# Reading the interface between a minibinder and a STAS/SEC14 domain protein

The starting design is a helical minibinder of 80 residues, set against a STAS/SEC14 domain-containing protein from Paenibacillus.

Target sequence: MSTANVLDKQKRIIEIKWIGLPKPEEVDRLTERVLLLRSEFSSPTFKVLVDMRESLVFSKESQARLVEHQRQLRDSGMSHAAIITQKALTTMQLKRSAREAGNDTESHFENADEALGFLQSQA

Starting binder: SKYLQKKYKKKQKKVLEAALSQVTSEEKKAQLRELHNIFLDEVDDVYEGDGAHDPDGEKEAYAQMILNNYKSMAQTIINQ

The predicted pose of the binder on its target:
């Protein structure tokens, strides 16, 4: 079951972990969860660590919801997203969704410590 | 080409059949079939899409990469 939690309140980092084969309604649920967590920050921006290491792949239906997920996070102030992914196809699906959403916030990493360090170095 | 598209979809079906023979859980079988449908769509996108999936024009190389990922993810489900 995919999850979202505040990873660092002071640096305004929310962690999203995608797990298995996320269904469209699970993507929507995670969007609502992230927006709820984001609402606790007083700053106009926030950052997201996206852990894809336990996900397999997204269906076309889930990818459509992922595009809307990215649009909603951007509209709510997502300034940087650090993606941890080690699978070529999953990386391609995320890049496709980001292009369609007009989401230019993503940086891709294979190493979790590098991804977190990148986010911690941003304002 | 439709020949290469059909070739890779046939290879994916053989992977599914082998994977289904290795599991008894109906939940795992359902996951394997869902995975198969997703990967069929990915192959279709390579050969029927607008080129966003194969920016270098290397359609067979992309189809092979998709097949390799499918084999790996099917094994992950088997091993759960």
């Amino acid at each position: 079951m995919s999850t979202a939690n505040v990873l660092d309140k002071q640096k305004r980092i929310i962690e999203i972990k995608w797990i298995g084969l996320p269904k469209p309604e699970e993507v929507d649920r995670l969007t609502e969860r992230v927006l709820l967590l984001r609402s606790e920050f007083s700053s106009p921006t926030f950052k997201v660590l996206v852990d894809m290491r336990e996900s397999l792949v997204f269906s076309k239906e889930s990818q459509a919801r992922l595009v809307e997920h990215q649009r909603q996070l951007r509209d709510s102030g997502m300034s940087h997203a650090a993606i941890i992914t080690q699978k070529a196809l999953t990386t391609m699906q995320l890049k496709r969704s980001a292009r369609e959403a007009g989401n230019d916030t993503e940086s891709h990493f294979e190493n979790a410590d590098e991804a977190l360090g990148f986010l911690q170095s941003q304002a | 080409s439709k020949y290469l598209q059909k070739k890779y979809k046939k290879k994916q079906k053989k992977v599914l059949e082998a994977a289904l023979s290795q599991v008894t859980s109906e939940e795992k079988k359902a996951q394997l079939r869902e995975l198969h449908n997703i990967f069929l769509d990915e192959v279709d996108d390579v050969y029927e899409g607008d080129g966003a999936h194969d920016p270098d024009g290397e359609k067979e190389a992309y189809a092979q990469m998709i097949l390799n990922n499918y084999k790996s993810m099917a094994q992950t489900i088997i091993n759960q």

Every structure and binding outcome here is a computational prediction, with no experimental measurement involved.

The binder sits on its second and third helices. From helix 2, Ile38 and Phe39 cover the target's loop around Val57, while Asp45 and Glu42 form salt bridges with the target's Lys60 and Arg96. From helix 3, Asn69 meets the target's Leu89, and Met73, Thr76 and Ile77 gather around its Leu56.

Each variant is built on the best design so far and compared with it. All replacements are in the binder.

## Around the target's Leu56 to Lys60

Q: What does p.Ala52Gln/p.Ile77Gln do?

A: The variant is predicted to bind more weakly. Ile77 rests against the target's Leu56, whereas Gln77 only grazes it, and the binder's Thr76 loses that leucine as Leu35 picks it up. In the loop, Gln52 gives up alanine's faint touch on the target's Arg99. Poorer hydrophobic cover for Leu56 is a plausible cause, though neither replacement is tested alone.

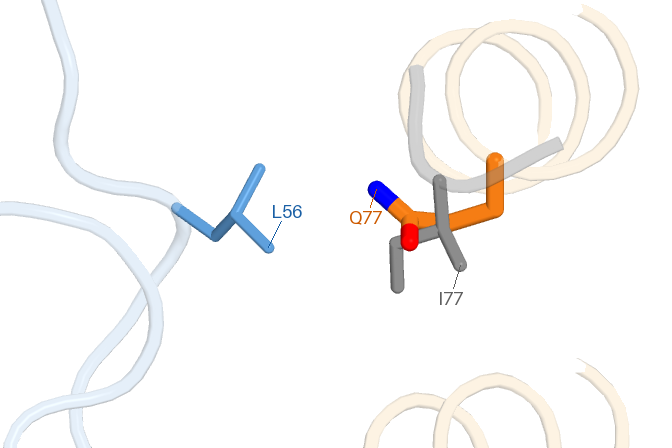
The binder's p.Ile77Gln beside target Leu56, with the old side chain gray, the new one orange and the target blue. Throughout, dashed lines are the polar contacts of just the one model drawn; only those that persist from model to model count as bonds in the text.

Q: How does p.Ile38Glu fare?

A: It is expected to hurt badly. Ile38 lies across the target's Val57, Phe58 and Ser59, and with glutamate the binder can no longer be placed reliably. Burying a charge against this largely nonpolar patch is probably costly.

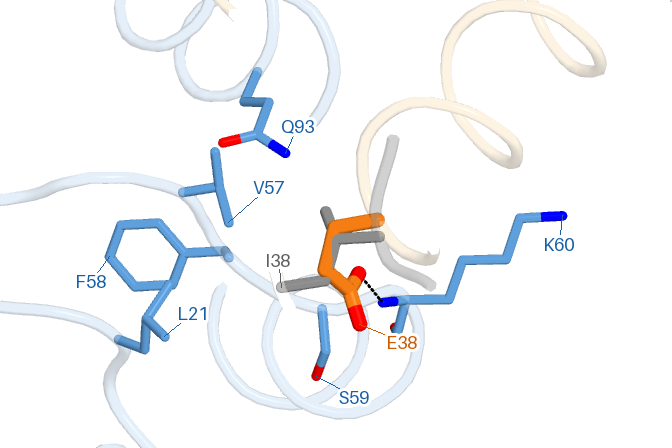
The binder's p.Ile38Glu near target Val57, Phe58 and Ser59.

Q: What happens with p.Asp41Glu/p.Glu42Asp?

A: The modelled interaction gets much weaker. Asp41 leans on the target's Lys60, while Glu42 touches its Leu89, hydrogen-bonds to Gln93 and pairs with Arg96. After the swap, no dependable bound arrangement emerges. Both charges are preserved, so reach may matter, but either replacement could be responsible.

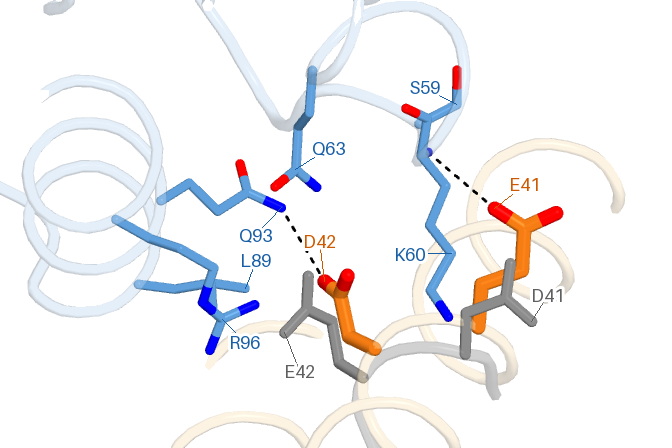
The binder's p.Asp41Glu/p.Glu42Asp near target Lys60, Gln93 and Arg96.

## Between the target's Val57 and Leu89

Q: What comes of p.Asn69Gln?

A: This variant is predicted to bind more tightly and becomes the best design so far. Both amides sit against the target's Leu89, so the contacts show no obvious cause. Glutamine's extra methylene may give it a more comfortable reach.

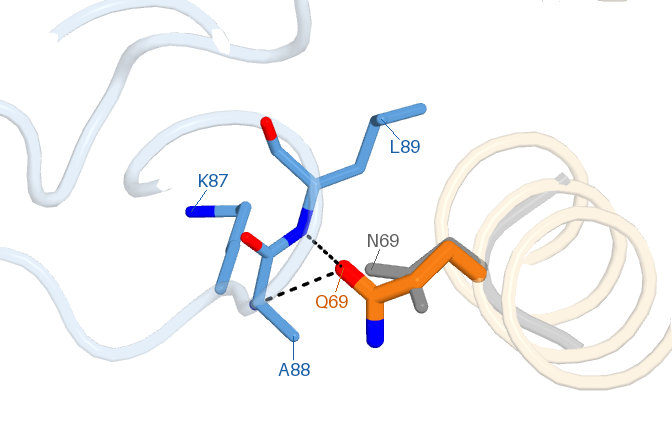
The binder's p.Asn69Gln beside target Lys87, Ala88 and Leu89.

Q: How about p.Leu35Phe/p.Asp45Ser?

A: The pair is predicted to be deleterious. Leu35 only brushes the target's Leu21 and Val57, while Phe35 presses against both and Leu56. Ser45 loses the salt bridge to the target's Lys60 and merely skims Arg96. Other contacts shift too: the binder's Ile38 trades Phe58 for Leu21, Glu42 gains a hydrogen bond to Gln63, and Met73 leaves Val57 and Lys87.

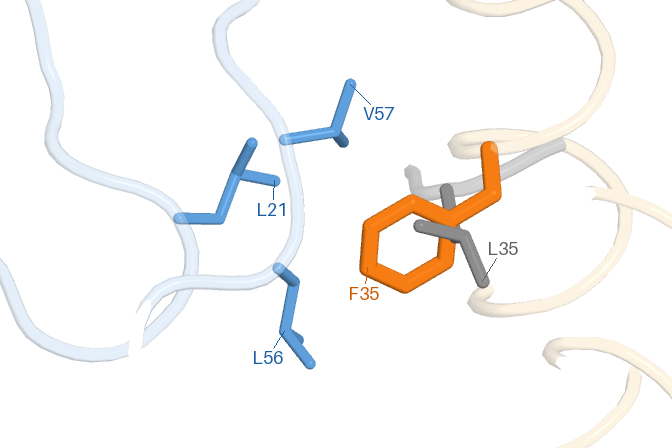
The binder's p.Leu35Phe, from the paired variant, near target Leu21, Leu56 and Val57.

Q: And p.Leu35Phe by itself?

A: It too is expected to be a weaker binder. The ring makes the same new contacts, and the binder's Ile38 and Met73 lose the same partners, even with Asp45 retained. The bulky ring seems to gain its own contacts at its neighbours' expense. What the serine contributes to the previous result remains unclear.

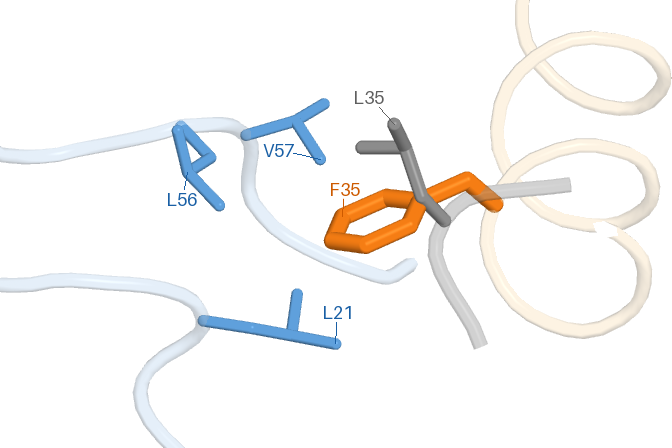
The binder's p.Leu35Phe alone, near target Leu21, Leu56 and Val57.

Q: What is the effect of p.Glu42Lys?

A: Predicted binding is far weaker, and the complex has no trustworthy arrangement. Glutamate pairs with the target's Arg96 and hydrogen-bonds to Gln93. Lysine would bring a positive charge toward that arginine, probably turning attraction into repulsion.

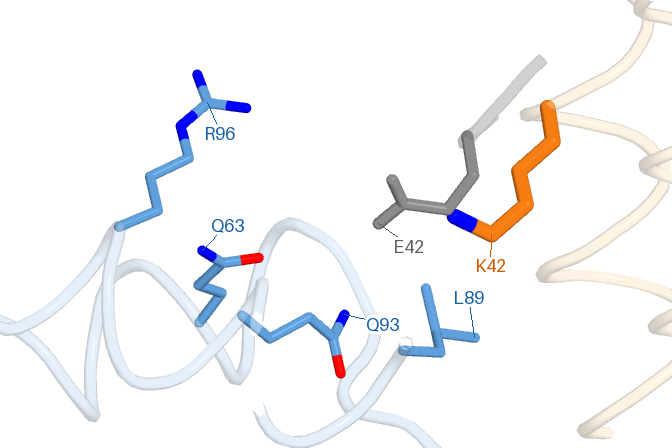
The binder's p.Glu42Lys near target Leu89, Gln93 and Arg96.

Q: Where does p.Ile66Lys lead?

A: It is predicted to be strongly deleterious. Ile66 has only a glancing contact with the target's Leu89, yet lysine leaves the binder's placement uncertain. So faint a contact hardly explains this. The charge may be unwelcome beside the leucine, or isoleucine may support the binder's own fold.

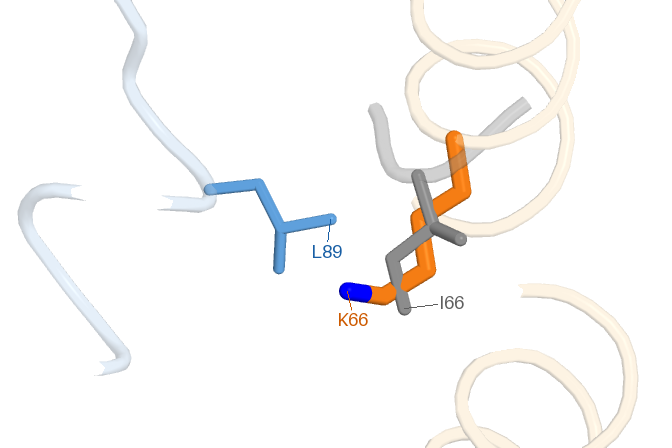
The binder's p.Ile66Lys near target Leu89.

Q: What does p.Phe39Met change?

A: The modelled interaction gets stronger, and Met39 is carried forward. Like phenylalanine, methionine contacts the target's Val57 and Leu89, and now the binder's Ile66 also settles against Leu89. A slimmer, more flexible hydrophobic side chain may let the surrounding residues fit more closely.

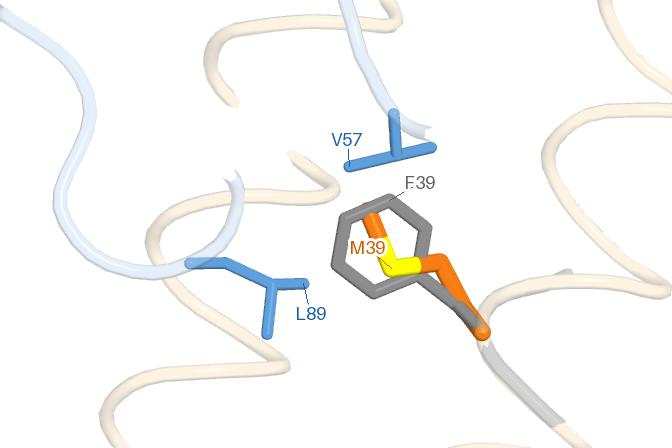
The binder's p.Phe39Met with target Val57 and Leu89.

Q: How does p.Leu35Met/p.Gln69Val compare?

A: This combination is expected to hurt. In the best design so far, Leu35 contacts the target's Leu21, and Met35 does likewise. Gln69 now hydrogen-bonds to the backbone of the target's Ala88 and Leu89, whereas valine keeps only a nonpolar contact with Leu89. The binder's Thr76 also slips off Leu56. The missing hydrogen bonds are a likely cause, although valine is not tested alone.

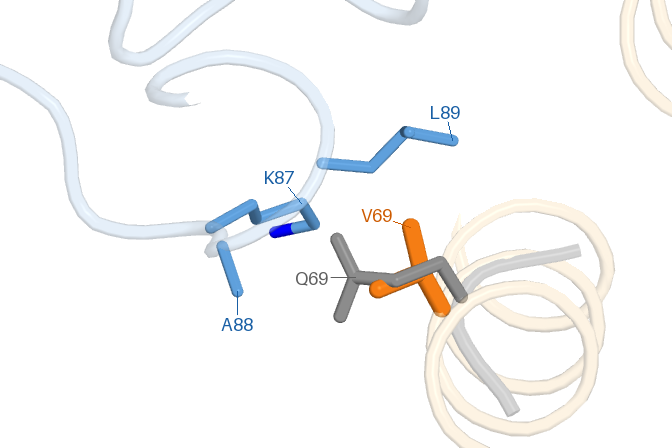
The binder's p.Gln69Val near target Lys87, Ala88 and Leu89.

Q: What about p.Gln69Phe?

A: The variant is predicted to bind much more weakly. The ring lies against the target's Lys87 and Leu89 but cannot reproduce glutamine's hydrogen bonds to the backbone. The binder's Met65 and Ile66 lose Leu89, and Met73 loses Lys87, which suggests crowding as well.

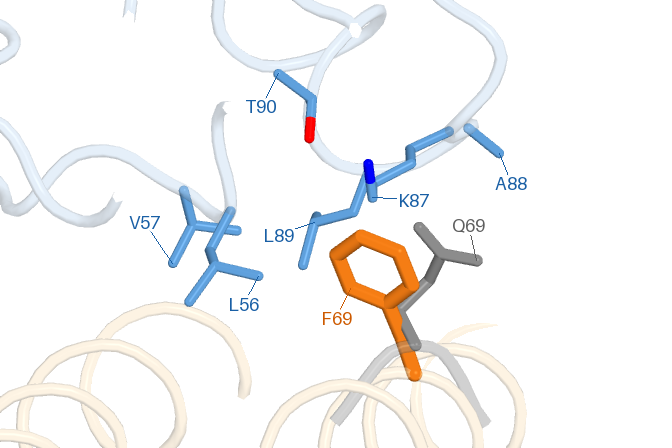
The binder's p.Gln69Phe near target Lys87, Ala88, Leu89 and Thr90.

## Helix 1 and the start of helix 2

Q: How does p.Ser21Lys turn out?

A: It is predicted to be neutral and is not kept. Neither serine nor lysine at this helix 1 position makes lasting contact with the target, so the added charge has no evident partner there.

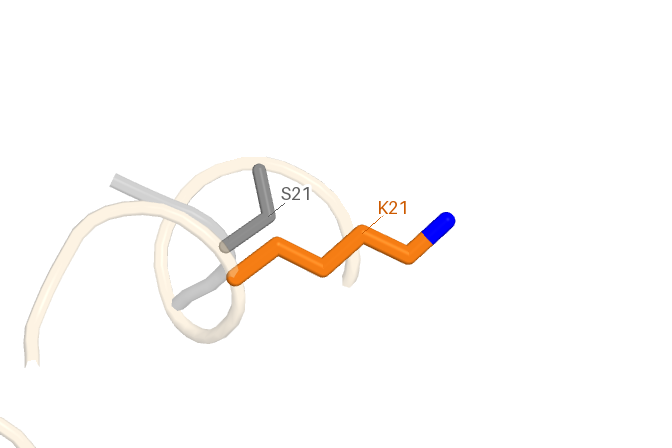
The binder's p.Ser21Lys, with no target residue near enough to draw.

Q: And p.Glu27Lys?

A: The modelled interaction stays about the same, and Glu27 remains. Neither side chain consistently reaches the target. The reversal that is so costly at position 42 seems tolerated here because it lies outside the interface.

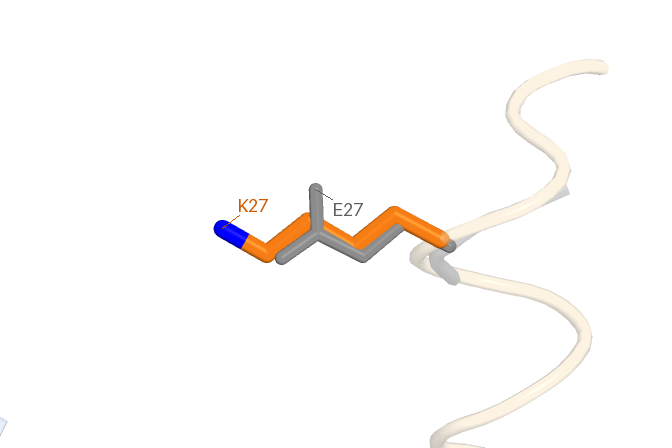
The binder's p.Glu27Lys, with no target residue within drawing range.

## From the target's Lys87 to Arg96

Q: What follows from p.Pro55Ser/p.Met73Asp?

A: The pair is predicted to be beneficial and becomes the best design so far. Met73 lies against the target's Leu56, Val57 and Lys87. Asp73 gives up Val57 but keeps Leu56 and forms a salt bridge with Lys87. The binder's Gln69 also gains contact with Lys87 and a hydrogen bond to Thr90.

Position 55 stays clear of the target with either residue. The new charge pair is the likelier explanation, but serine could affect the binder's loop, and the two replacements are never separated.

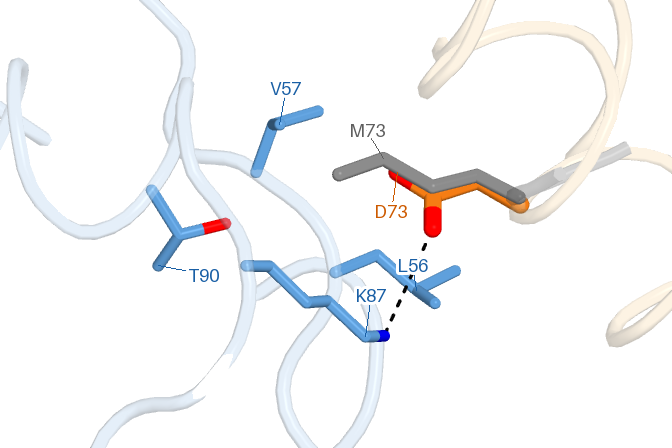
The binder's p.Met73Asp near target Leu56, Val57 and Lys87.

Q: What does p.Gln69Ile do in this setting?

A: Binding is predicted to weaken. Gln69 hydrogen-bonds to the target's Thr90 and the backbone of Leu89, while isoleucine offers only nonpolar contact with Leu89. The binder's Met65 also loses Met92, and Ile66 loses Leu89. As with valine and phenylalanine, hydrophobic contact appears a poor substitute for the amide.

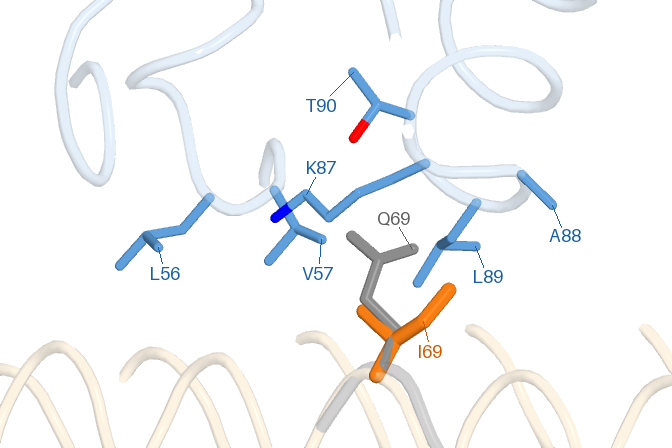
The binder's p.Gln69Ile near target Lys87, Leu89 and Thr90.

Q: How does p.Ile38His/p.Glu42Arg fare?

A: It is expected to be a far weaker binder. His38 keeps isoleucine's contacts with the target's Phe58 and Ser59 and hydrogen-bonds to the backbone of Val57. Arg42 abandons Gln93 and Arg96 for Val57 and the backbone of Phe58. Helix 3 picks up contacts, but the binder's Met39 loses Leu89. Losing the acid fits the earlier lysine result, though histidine may share the cost.

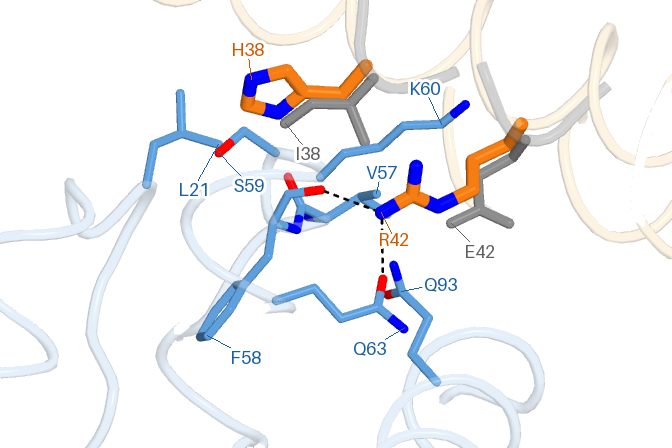
The binder's p.Ile38His/p.Glu42Arg near target Val57, Phe58, Ser59 and Gln93.

Q: What happens with p.Met65Ile?

A: Predicted binding is essentially unchanged, so Met65 stays. Methionine spans the target's Ala88, Leu89 and Met92, while isoleucine reaches only Ala88. The binder's Gln69 gains a hydrogen bond to the backbone of Thr90, which may offset the loss.

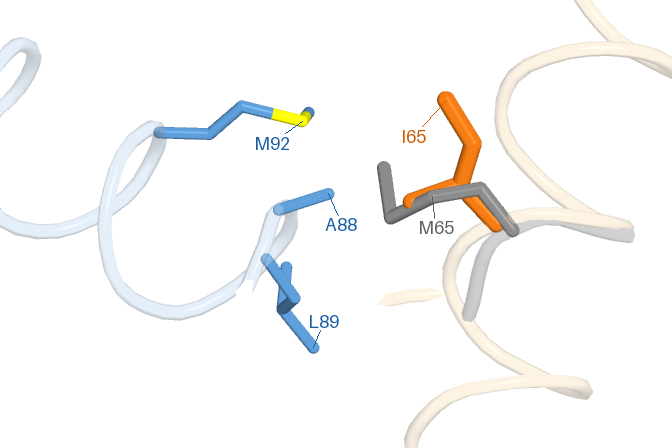
The binder's p.Met65Ile near target Ala88, Leu89 and Met92.

Q: What comes of p.Ile38Asn/p.Gln69Trp?

A: The variant is expected to bind far more weakly. Asn38 retains isoleucine's partners and adds a hydrogen bond to the backbone of the target's Val57. Trp69 touches Lys87 and Leu89 but lacks glutamine's hydrogen bonds, and the binder's Ile66 comes off Leu89. Gains elsewhere, including a salt bridge from the binder's Asp45 to Arg96, do not compensate. Each replacement resembles earlier unfavorable ones, so either or both may contribute.

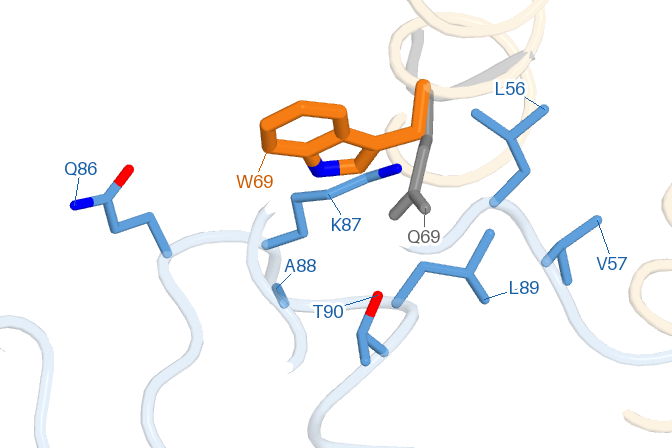
The binder's p.Gln69Trp near target Lys87, Ala88, Leu89 and Thr90.

## The whole interface

The best design overall carries p.Phe39Met/p.Pro55Ser/p.Asn69Gln/p.Met73Asp. It is predicted to bind far more tightly than the starting design, and its interface is modelled with confidence.

Final binder: SKYLQKKYKKKQKKVLEAALSQVTSEEKKAQLRELHNIMLDEVDDVYEGDGAHDSDGEKEAYAQMILNQYKSDAQTIINQ

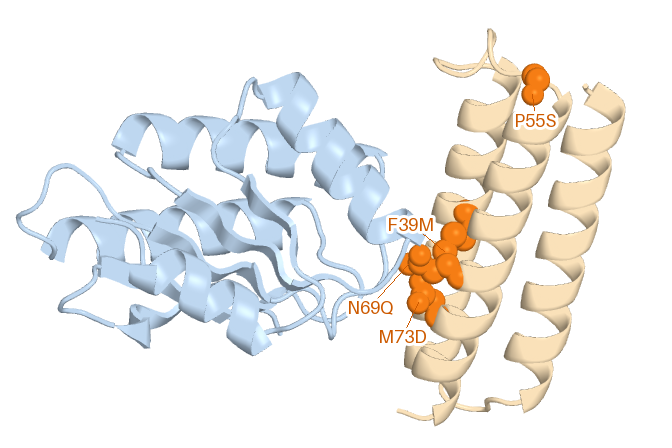
The final complex, with the target pale blue, the binder pale orange and side chains that differ from the start as orange spheres.

The predictions favor a hydrophobic center of moderate bulk. The binder's Ile38 covers the target's Val57 to Ser59, Met39 bridges Val57 and Leu89, and Ile66 adjoins Leu89. At the edges, the binder's Leu35 meets Leu21, and Thr76 and Ile77 cover Leu56. Position 65 accepts methionine or isoleucine.

Around that center, they favor well-placed polar groups: glutamate at binder position 42 for the target's Gln93 and Arg96, and glutamine at 69 for Thr90 and the Leu89 backbone. Aspartates at 45 and 73 pair with the target's Lys60 and Lys87, though their individual value is less certain.

The modelled results argue against a charge at 38, lysine at 66, a positive side chain at 42, phenylalanine at 35, and nonpolar or aromatic substitutes for Gln69. Here, a side chain that fits alongside its neighbours tends to be favored over a bulkier one that displaces them.